The binder in this exercise covers a patch of strands and loops where acidic side chains sit alongside aromatic and aliphatic ones. That surface belongs to a thiamine pyrophosphate enzyme TPP-binding domain-containing protein from a Gammaproteobacteria bacterium, and the binder is an antibody Fv. Every structure here is predicted, and every verdict on binding is computed, with nothing measured.

Target sequence: MAAALQGAPEYVVCVDNKGYSASLELHKIYRSVPDVDAARDGDLRVVDESGEDYLFPSRMFEAINVPKRVHSAFQRAASL

Starting heavy and light chains: VH: QVQLQQPGAELVKPGASVKLSCKASGYTFIYLRINWVKQRPGQGLEWIGNILPIFGSTHYNEKFKNKATLTVDTSSSTAYMQLSSLTSDDSAVYYCANLNGSRDYWGQGTLVTVSA VL: DIVMTQAAPSVPVTPGESVSISCRSSKSSPQNGRKLLFYWFLQRPGQSPQLLIYRVSRRASGVPDRFSGSGSGTAFTLRISRVEAEDVGVYYCLQRHKGQYTFGAGTKLELK

This is the structural model for those sequences.
């Protein structure tokens, strides 16, 4: 098993959603999922407002670190 | 090497349930969405639903919403699909697959035969 | 419900020939900046499907450059130049729309 915990940012904030308002809410925090092939293309794999993961230009986002409580809240929401 | 291992066959009776497994190896299981696809003999591909293991979040084809239940066990890197109230229409090959951009990985499929 | 139409159920070809396979969606998938909305797959006899094209026009890893995809909105085309024996099988399009995945019925490529 290749259980890498490092890589692409785990959380990003949407800093540009022009033309994307059905998928991304400006200044909202989203989870990103590592995707090396996407990264080569300048894209980031993000779980958007639909709850599905898609590729978006990385320029739409800025990586952030979240407090443990925020991380835990995202994990609890996924369990529902 | 990425692998999605599925059992080759399941023989089940009408009205019963079956739980199909898809054991993943060679990649970080929780990061890739697992799709389930049905193919009846001599027929095309039909999407059932998917699950993203890191969140456990699911999407279903409306046709299968009351037929299939998708779950994961992250500790064993295994995805499951339970099919309930089986009828002859459920006899098919069922694939699990990652559809992740530039690469895909497919299991070899499980042949489910519903027979009295 | 979305319907993906592949009008030709089969296409006979001669080795070395070029062929195009069409797929039409009953409803365009909202772009909204999303990528990974449209794919092409090949299923060879007795095998699992394999990805050929993603993002309408990008070749998947290991797919020869004789395969190319194009299209937009509701109309999509897979082109295979210089068809080889290994290209025999059924070609499926797939569209993602609001969390739903819909396959076309398939187009069988047969060599003569």
């Amino acid at each position: 098993m290749a259980a890498a915990l490092q890589g692409a940012p785990e959380y990003v904030v949407c800093v540009d959603n022009k033309g994307y308002s059905a998928s991304l809410e400006l200044h909202k925090i989203y989870r990103s999922v590592p995707d090396v092939d996407a990264a080569r293309d300048g894209d980031l794999r993000v779980v958007d407002e639909s709850g599905e993961d898609y590729l978006f230009p990385s320029r739409m986002f800025e990586a952030i670190n979240v407090p443990k409580r925020v991380h835990s809240a995202f994990q609890r929401a996924a369990s529902l | 090497q990425v692998q999605l291992q599925q059992p080759g066959a399941e023989l089940v009776k009408p009205g019963a349930s079956v739980k199909l497994s898809c054991k993943a190896s060679g990649y970080t299981f929780i990061y890739l969405r697992i799709n389930w696809v049905k193919q009846r003999p001599g027929q095309g591909l039909e999407w059932i639903g998917n699950i993203l293991p890191i969140f456990g979040s699911t999407h279903y084809n409306e046709k299968f919403k009351n037929k299939a239940t998708l779950t994961v066990d992250t500790s064993s890197s295994t995805a499951y699909m339970q099919l309930s109230s089986l009828t002859s229409d459920d006899s098919a090959v069922y694939y699990c697959a990652n559809l992740n951009g530039s690469r895909d990985y497919w299991g070899q499929g499980t042949l489910v035969t519903v027979s009295a | 419900d979305i319907v993906m139409t592949q009008a030709a159920p089969s296409v006979p070809v001669t080795p070395g020939e070029s062929v195009s396979i069409s797929c039409r969606s009953s409803k365009s998938s909202p772009q909204n900046g999303r990528k990974l909305l449209f794919y092409w797959f090949l299923q060879r006899p007795g095998q699992s499907p394999q990805l050929l094209i993603y993002r309408v026009s990008r070749r998947a890893s290991g797919v020869p450059d004789r395969f190319s995809g194009s299209g937009s909105g509701t109309a999509f085309t897979l082109r295979i130049s210089r068809v080889e024996a290994e290209d025999v099988g059924v070609y499926y399009c797939l569209q993602r729309h609001k969390g739903q995945y819909t396959f076309g019925a398939g187009t069988k490529l047969e060599l003569k």

Numbering runs sequentially along each chain, and antibody residues are marked heavy or light. At the outset, heavy Y31 and F55 rest on the target's V33 and V47 respectively, while heavy R33 and light R96 form salt bridges with its D53 and E52. Each round mutates the parent sequence, meaning the best design so far.

What does light L37Y, in CDR-L1, do to binding?

Result: Predicted affinity rises, and the mutation enters the parent sequence. Leucine lies against target Y54. Tyrosine keeps that contact, reaches target L55 and hydrogen-bonds to its backbone. A ring tipped with a hydroxyl can pack and bond at once, which probably explains the gain in this setting.

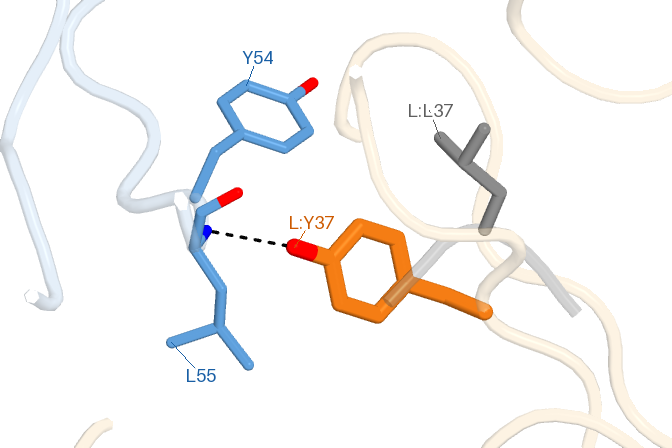
Light L37Y beside target Y54 and L55, with the old side chain gray, the new one orange and target residues blue. Throughout, dashed lines are the polar contacts of just the one model drawn; the description keeps to bonds found in a majority of the models.

How do heavy T58N, light N32S and light G99V fare together?

Result: Predicted binding is greatly reduced, and the parent sequence stays. Light N32 had touched target A22 and bonded through its backbone to target S23. Light G99, in CDR-L3, only grazed target E52 and Y54, and heavy T58 had no lasting contact. The variant cannot be placed reliably on the target, and no single mutation can be blamed.

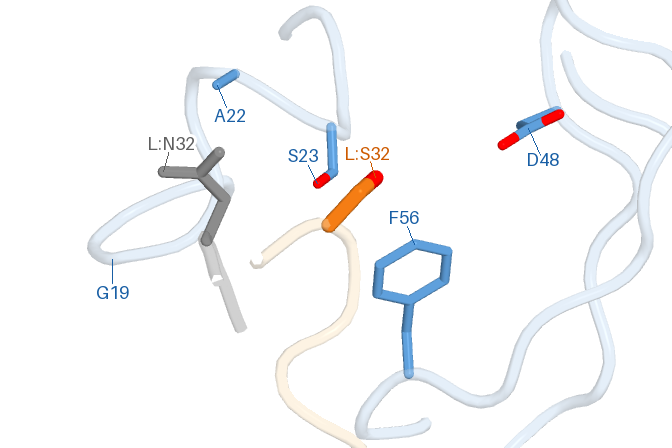
Light N32S, laid onto the parent's pose, near target A22 and S23.

What about heavy F55A, in CDR-H2?

Result: The calculation disfavors it. Phenylalanine had covered target R31, V33 and V47, a spread that a methyl group could hardly span. Lost packing is the likely cause, although the variant's position is too uncertain to confirm it.

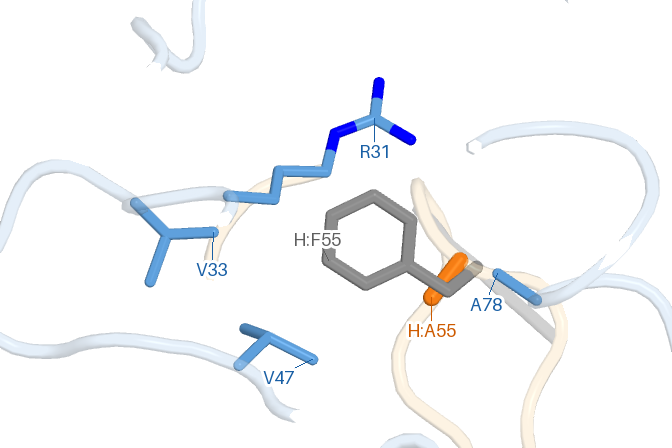
Heavy F55A with target R31, V33, V47 and A78.

Suppose the mutation is light R55K, in CDR-L2?

Result: Predicted affinity falls sharply. Arginine had formed a salt bridge with target D41 and leaned on target L55. Lysine keeps the charge, so arginine's reach or flat guanidinium group may matter, but there is no dependable model of the new contacts.

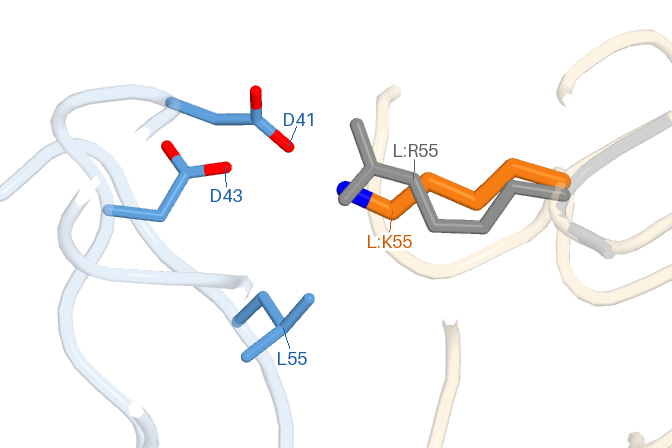
Light R55K, laid onto the parent's pose, with target D41, D43 and L55.

What follows from combining heavy F55Y, heavy G56D and light Y37L?

Result: Predicted binding is essentially unchanged, so the parent sequence is retained. Heavy Y55 keeps the ring's packing and adds a hydrogen bond to the backbone of target S32, while heavy D56 merely brushes target A78. Light L37 gives up the bond to target L55, and light R55 loses its salt bridge. Gains and losses may cancel.

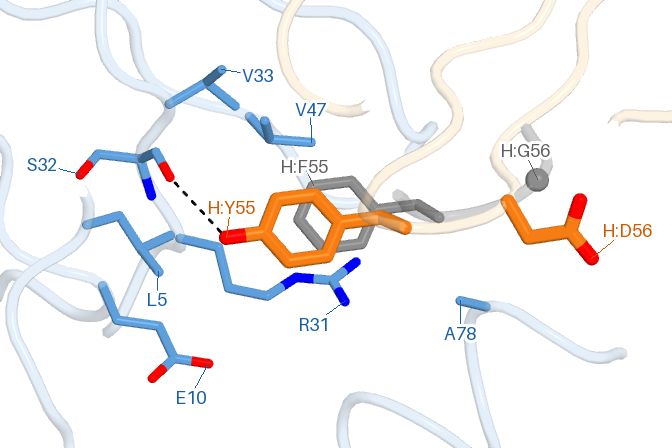
Heavy F55Y and G56D with target R31, S32, V33, V47 and A78.

And heavy F55A with light G33I and light R34Y?

Result: This set is disfavored by the calculation. It removes the heavy-chain ring again and replaces light R34, which had bonded to target Y54 and lain against target F56. Light G33 had only skimmed the surface. No trustworthy complex emerges, and since heavy F55A is disfavored alone, we learn little about the other two.

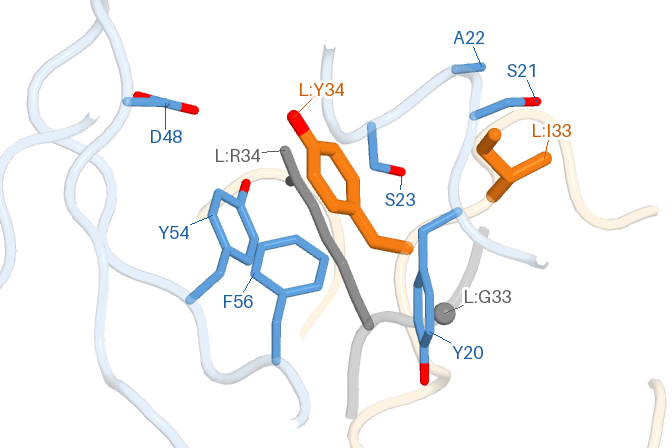
Light R34Y and G33I with target Y20, S23, Y54 and F56.

Where do heavy R103L, light G33K and light Y37F take us?

Result: Predicted binding is reduced. Heavy R103, in CDR-H3, and light G33 had only marginal contacts. Phenylalanine lacks the hydroxyl that light Y37 can offer the backbone of target L55, which is one possible cause, but the mutations come together and the new geometry is unresolved.

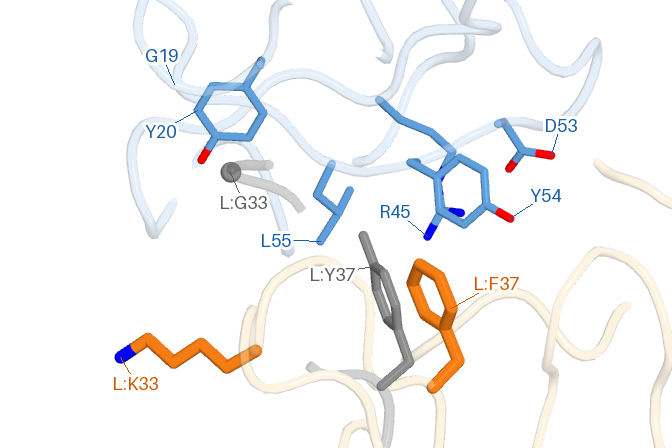
Light Y37F and G33K with target Y20, Y54 and L55.

What would you expect of heavy N50Q and S57V, both in CDR-H2?

Result: Predicted affinity falls. Heavy N50 had no consistent contact, whereas heavy S57 bonded to the backbone of target G51. Valine's side chain cannot make that bond, but without a reliable pose the cause remains open.

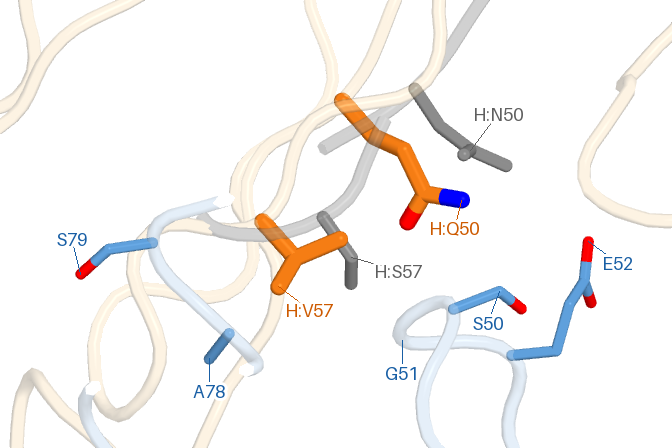
Heavy S57V and N50Q with target S50, G51, E52 and A78.

How does heavy F55Y behave alone?

Result: The calculation favors it, and it joins the parent sequence. The ring still sits on target R31 and V47, trades target V33 for A78, and now bonds to the backbone of target S32. The hydroxyl appears to add a polar anchor to an existing hydrophobic contact.

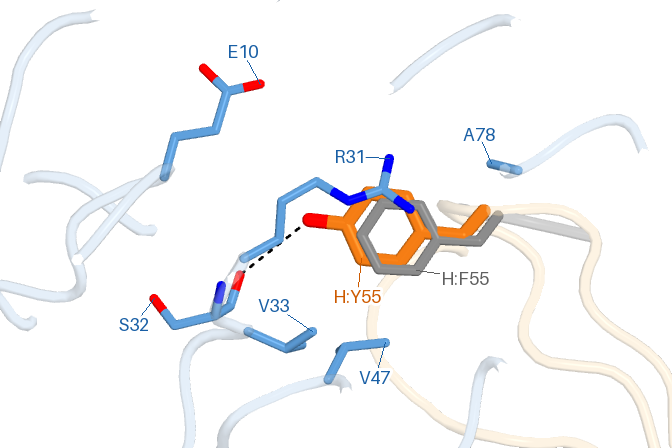
Heavy F55Y with target R31, S32, V47 and A78.

What happens with heavy Y31W, in CDR-H1, plus heavy R103N?

Result: The pair reduces predicted binding and is dropped. Tryptophan keeps tyrosine's contacts with target V33 and P34 and exchanges target A3 for L5. Asparagine loses the salt bridge that heavy R103 makes with target D37 in this parent, and light R96 comes off target Y54. The missing charge is a plausible cause, though it is not isolated.

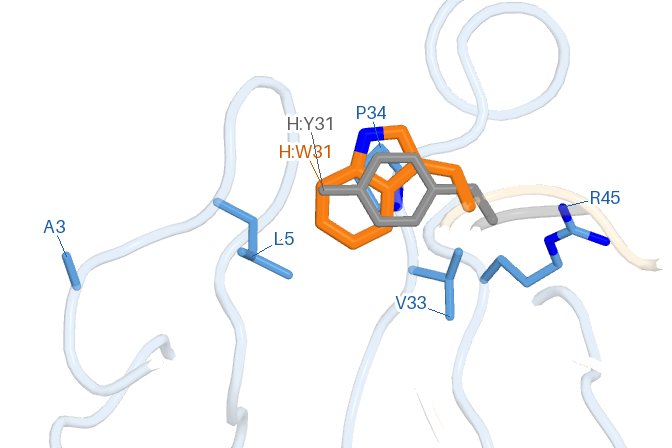
Heavy Y31W with target A3, L5, V33 and P34.

In CDR-L1, what comes of light N32D and L36Q?

Result: Predicted binding is improved, and both are carried forward. Where asparagine only grazed a target loop, light D32 settles against its Y20 and A22 and bonds to the backbone and side chain of its S23. Light R34 also gains a bond to that serine. Light position 36 has no stable contact before or after, so the contacts point toward the carboxylate, a good hydrogen-bond acceptor, without separating the two mutations.

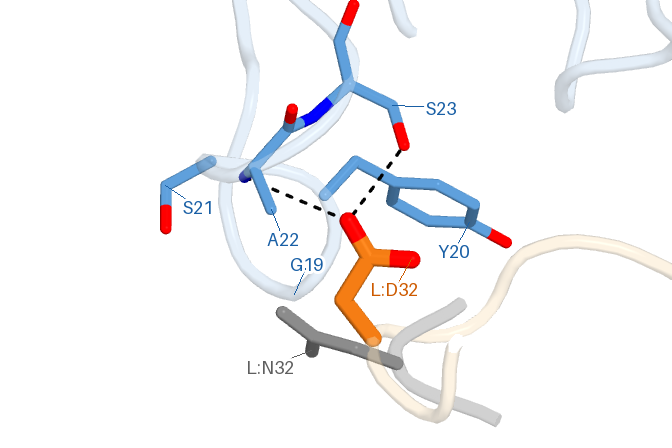
Light N32D with target Y20, A22 and S23.

Next door, what does light G33I do?

Result: Predicted affinity falls, so glycine stays. Its backbone had bonded to target Y20, and isoleucine finds no regular partner. Light R34, light K35 and heavy S57 also lose polar contacts, suggesting that a branched side chain shifts the fit of this particular parent.

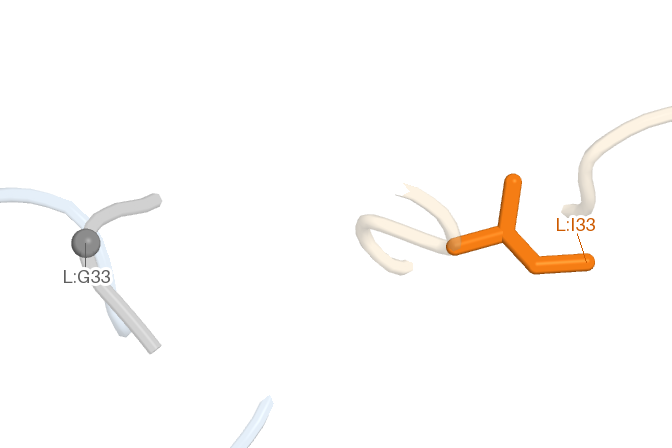
Light G33I, with the parent laid onto the new pose.

What if light Y37L is made by itself?

Result: It is strongly disfavored by the calculation. Leucine still meets target Y54 but drops the bond to the backbone of target L55. CDR-H3 gains contacts with target D37 and R45, while heavy S57 and H59 lose theirs around target S50 and G51. The tyrosine's bond may help hold this parent's orientation.

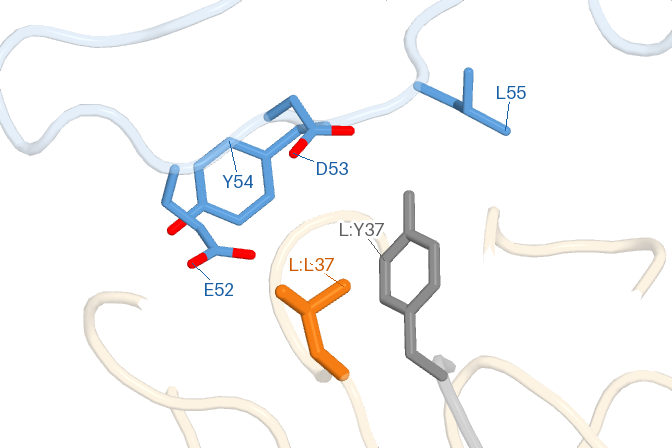
Light Y37L with target E52, D53, Y54 and L55.

How about heavy S57I together with heavy N100Q, in CDR-H3?

Result: Predicted affinity rises, giving a new parent sequence. Isoleucine exchanges serine's hydrogen bond for packing against target G51 and A78, so that bond is apparently dispensable. The longer glutamine bonds to target D53, which asparagine scarcely reached. Elsewhere, light Y101 engages target E52, and heavy S102 lets go of target D37. Either mutation, or both, could be responsible.

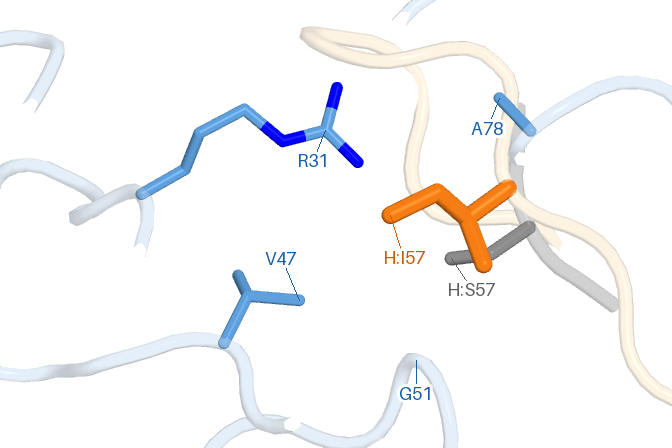
Heavy S57I with target R31, V47, G51 and A78.

On this parent, what is the effect of light G33I?

Result: Predicted binding is about the same, and the mutation is not kept. Glycine's backbone bond, now to target G19, gives way to packing against target Y20 and F56 and a backbone bond to target S23. Neighboring light D32 loses contacts with that loop, perhaps offsetting the gain.

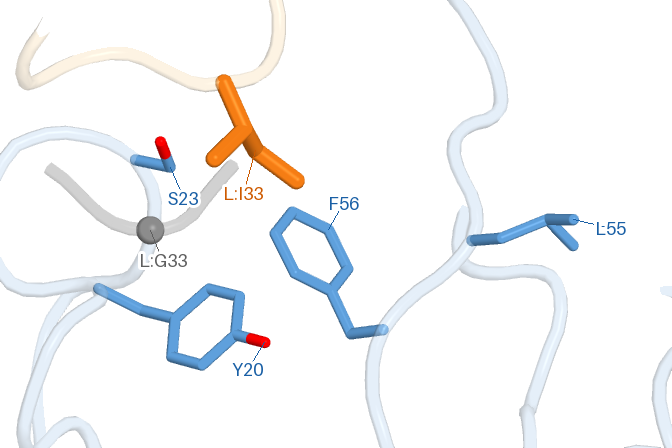
Light G33I with target Y20, S23, L55 and F56, the parent laid onto the new pose.

What do heavy G56D, light G33I and light Y37L give in combination?

Result: The calculation favors the trio, and all are kept. Heavy D56, like glycine, hardly meets target A78. Light I33 gives up the bond to target G19 and nestles against target S23, Y54 and F56, as light R34 withdraws. Light L37 again loses the bond to target L55, but light Q36 now bonds to that backbone and lies on target Y54. This handover may explain why leucine is tolerated here, though no mutation earns the credit alone.

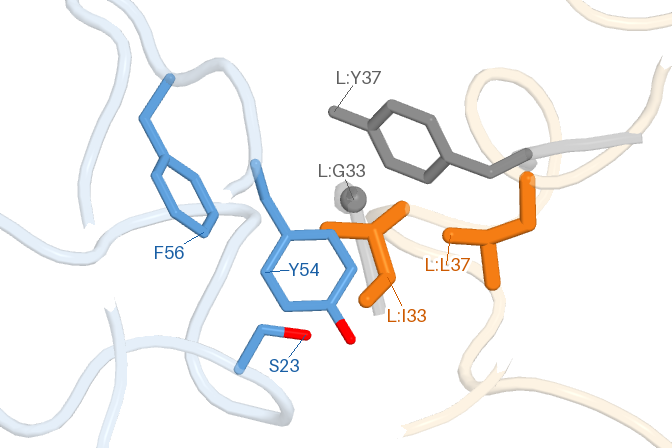
Light G33I and Y37L with target S23, Y54 and F56, the parent laid onto the new pose.

That design is the best overall, with predicted binding far improved over the start. It carries heavy F55Y, G56D, S57I and N100Q, and light N32D, G33I and L36Q.

Final heavy and light chains: VH: QVQLQQPGAELVKPGASVKLSCKASGYTFIYLRINWVKQRPGQGLEWIGNILPIYDITHYNEKFKNKATLTVDTSSSTAYMQLSSLTSDDSAVYYCANLQGSRDYWGQGTLVTVSA VL: DIVMTQAAPSVPVTPGESVSISCRSSKSSPQDIRKQLFYWFLQRPGQSPQLLIYRVSRRASGVPDRFSGSGSGTAFTLRISRVEAEDVGVYYCLQRHKGQYTFGAGTKLELK

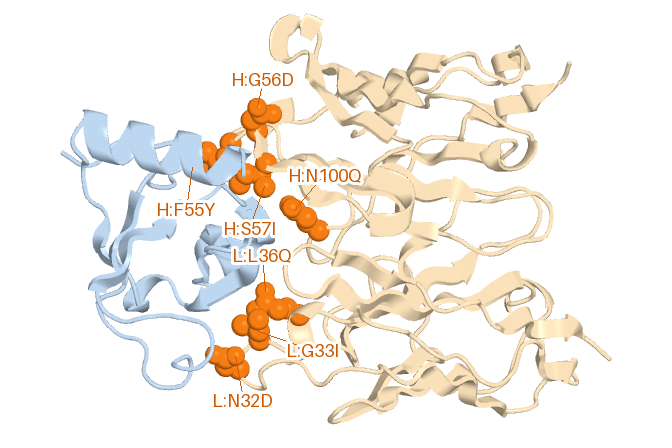
The final complex, with the target pale blue, the binder pale orange and side chains that differ from the start as orange spheres.

So what does this target want? The predictions favor basic and hydrogen-bonding partners for its acidic E52 and D53, supplied by heavy R33, heavy Q100, light R96 and light Y101, with heavy R103 facing its D37. Around its V33 and V47 they favor aromatic rings, heavy Y31 and Y55, the latter also bonding to the backbone of target S32. Heavy I57 adds nonpolar packing nearby.

From CDR-L1, the favored design offers an acceptor at light 32 for target S23, aliphatic side chains at light 33 and 37 around target Y54, and a partner for the backbone of target L55, first light Y37 and finally light Q36. The predictions argue against alanine at heavy 55, lysine at light 55, and leaving that target backbone unpaired. Light positions 33 and 37 are best judged with their neighbors, since the same mutations fare differently in different company.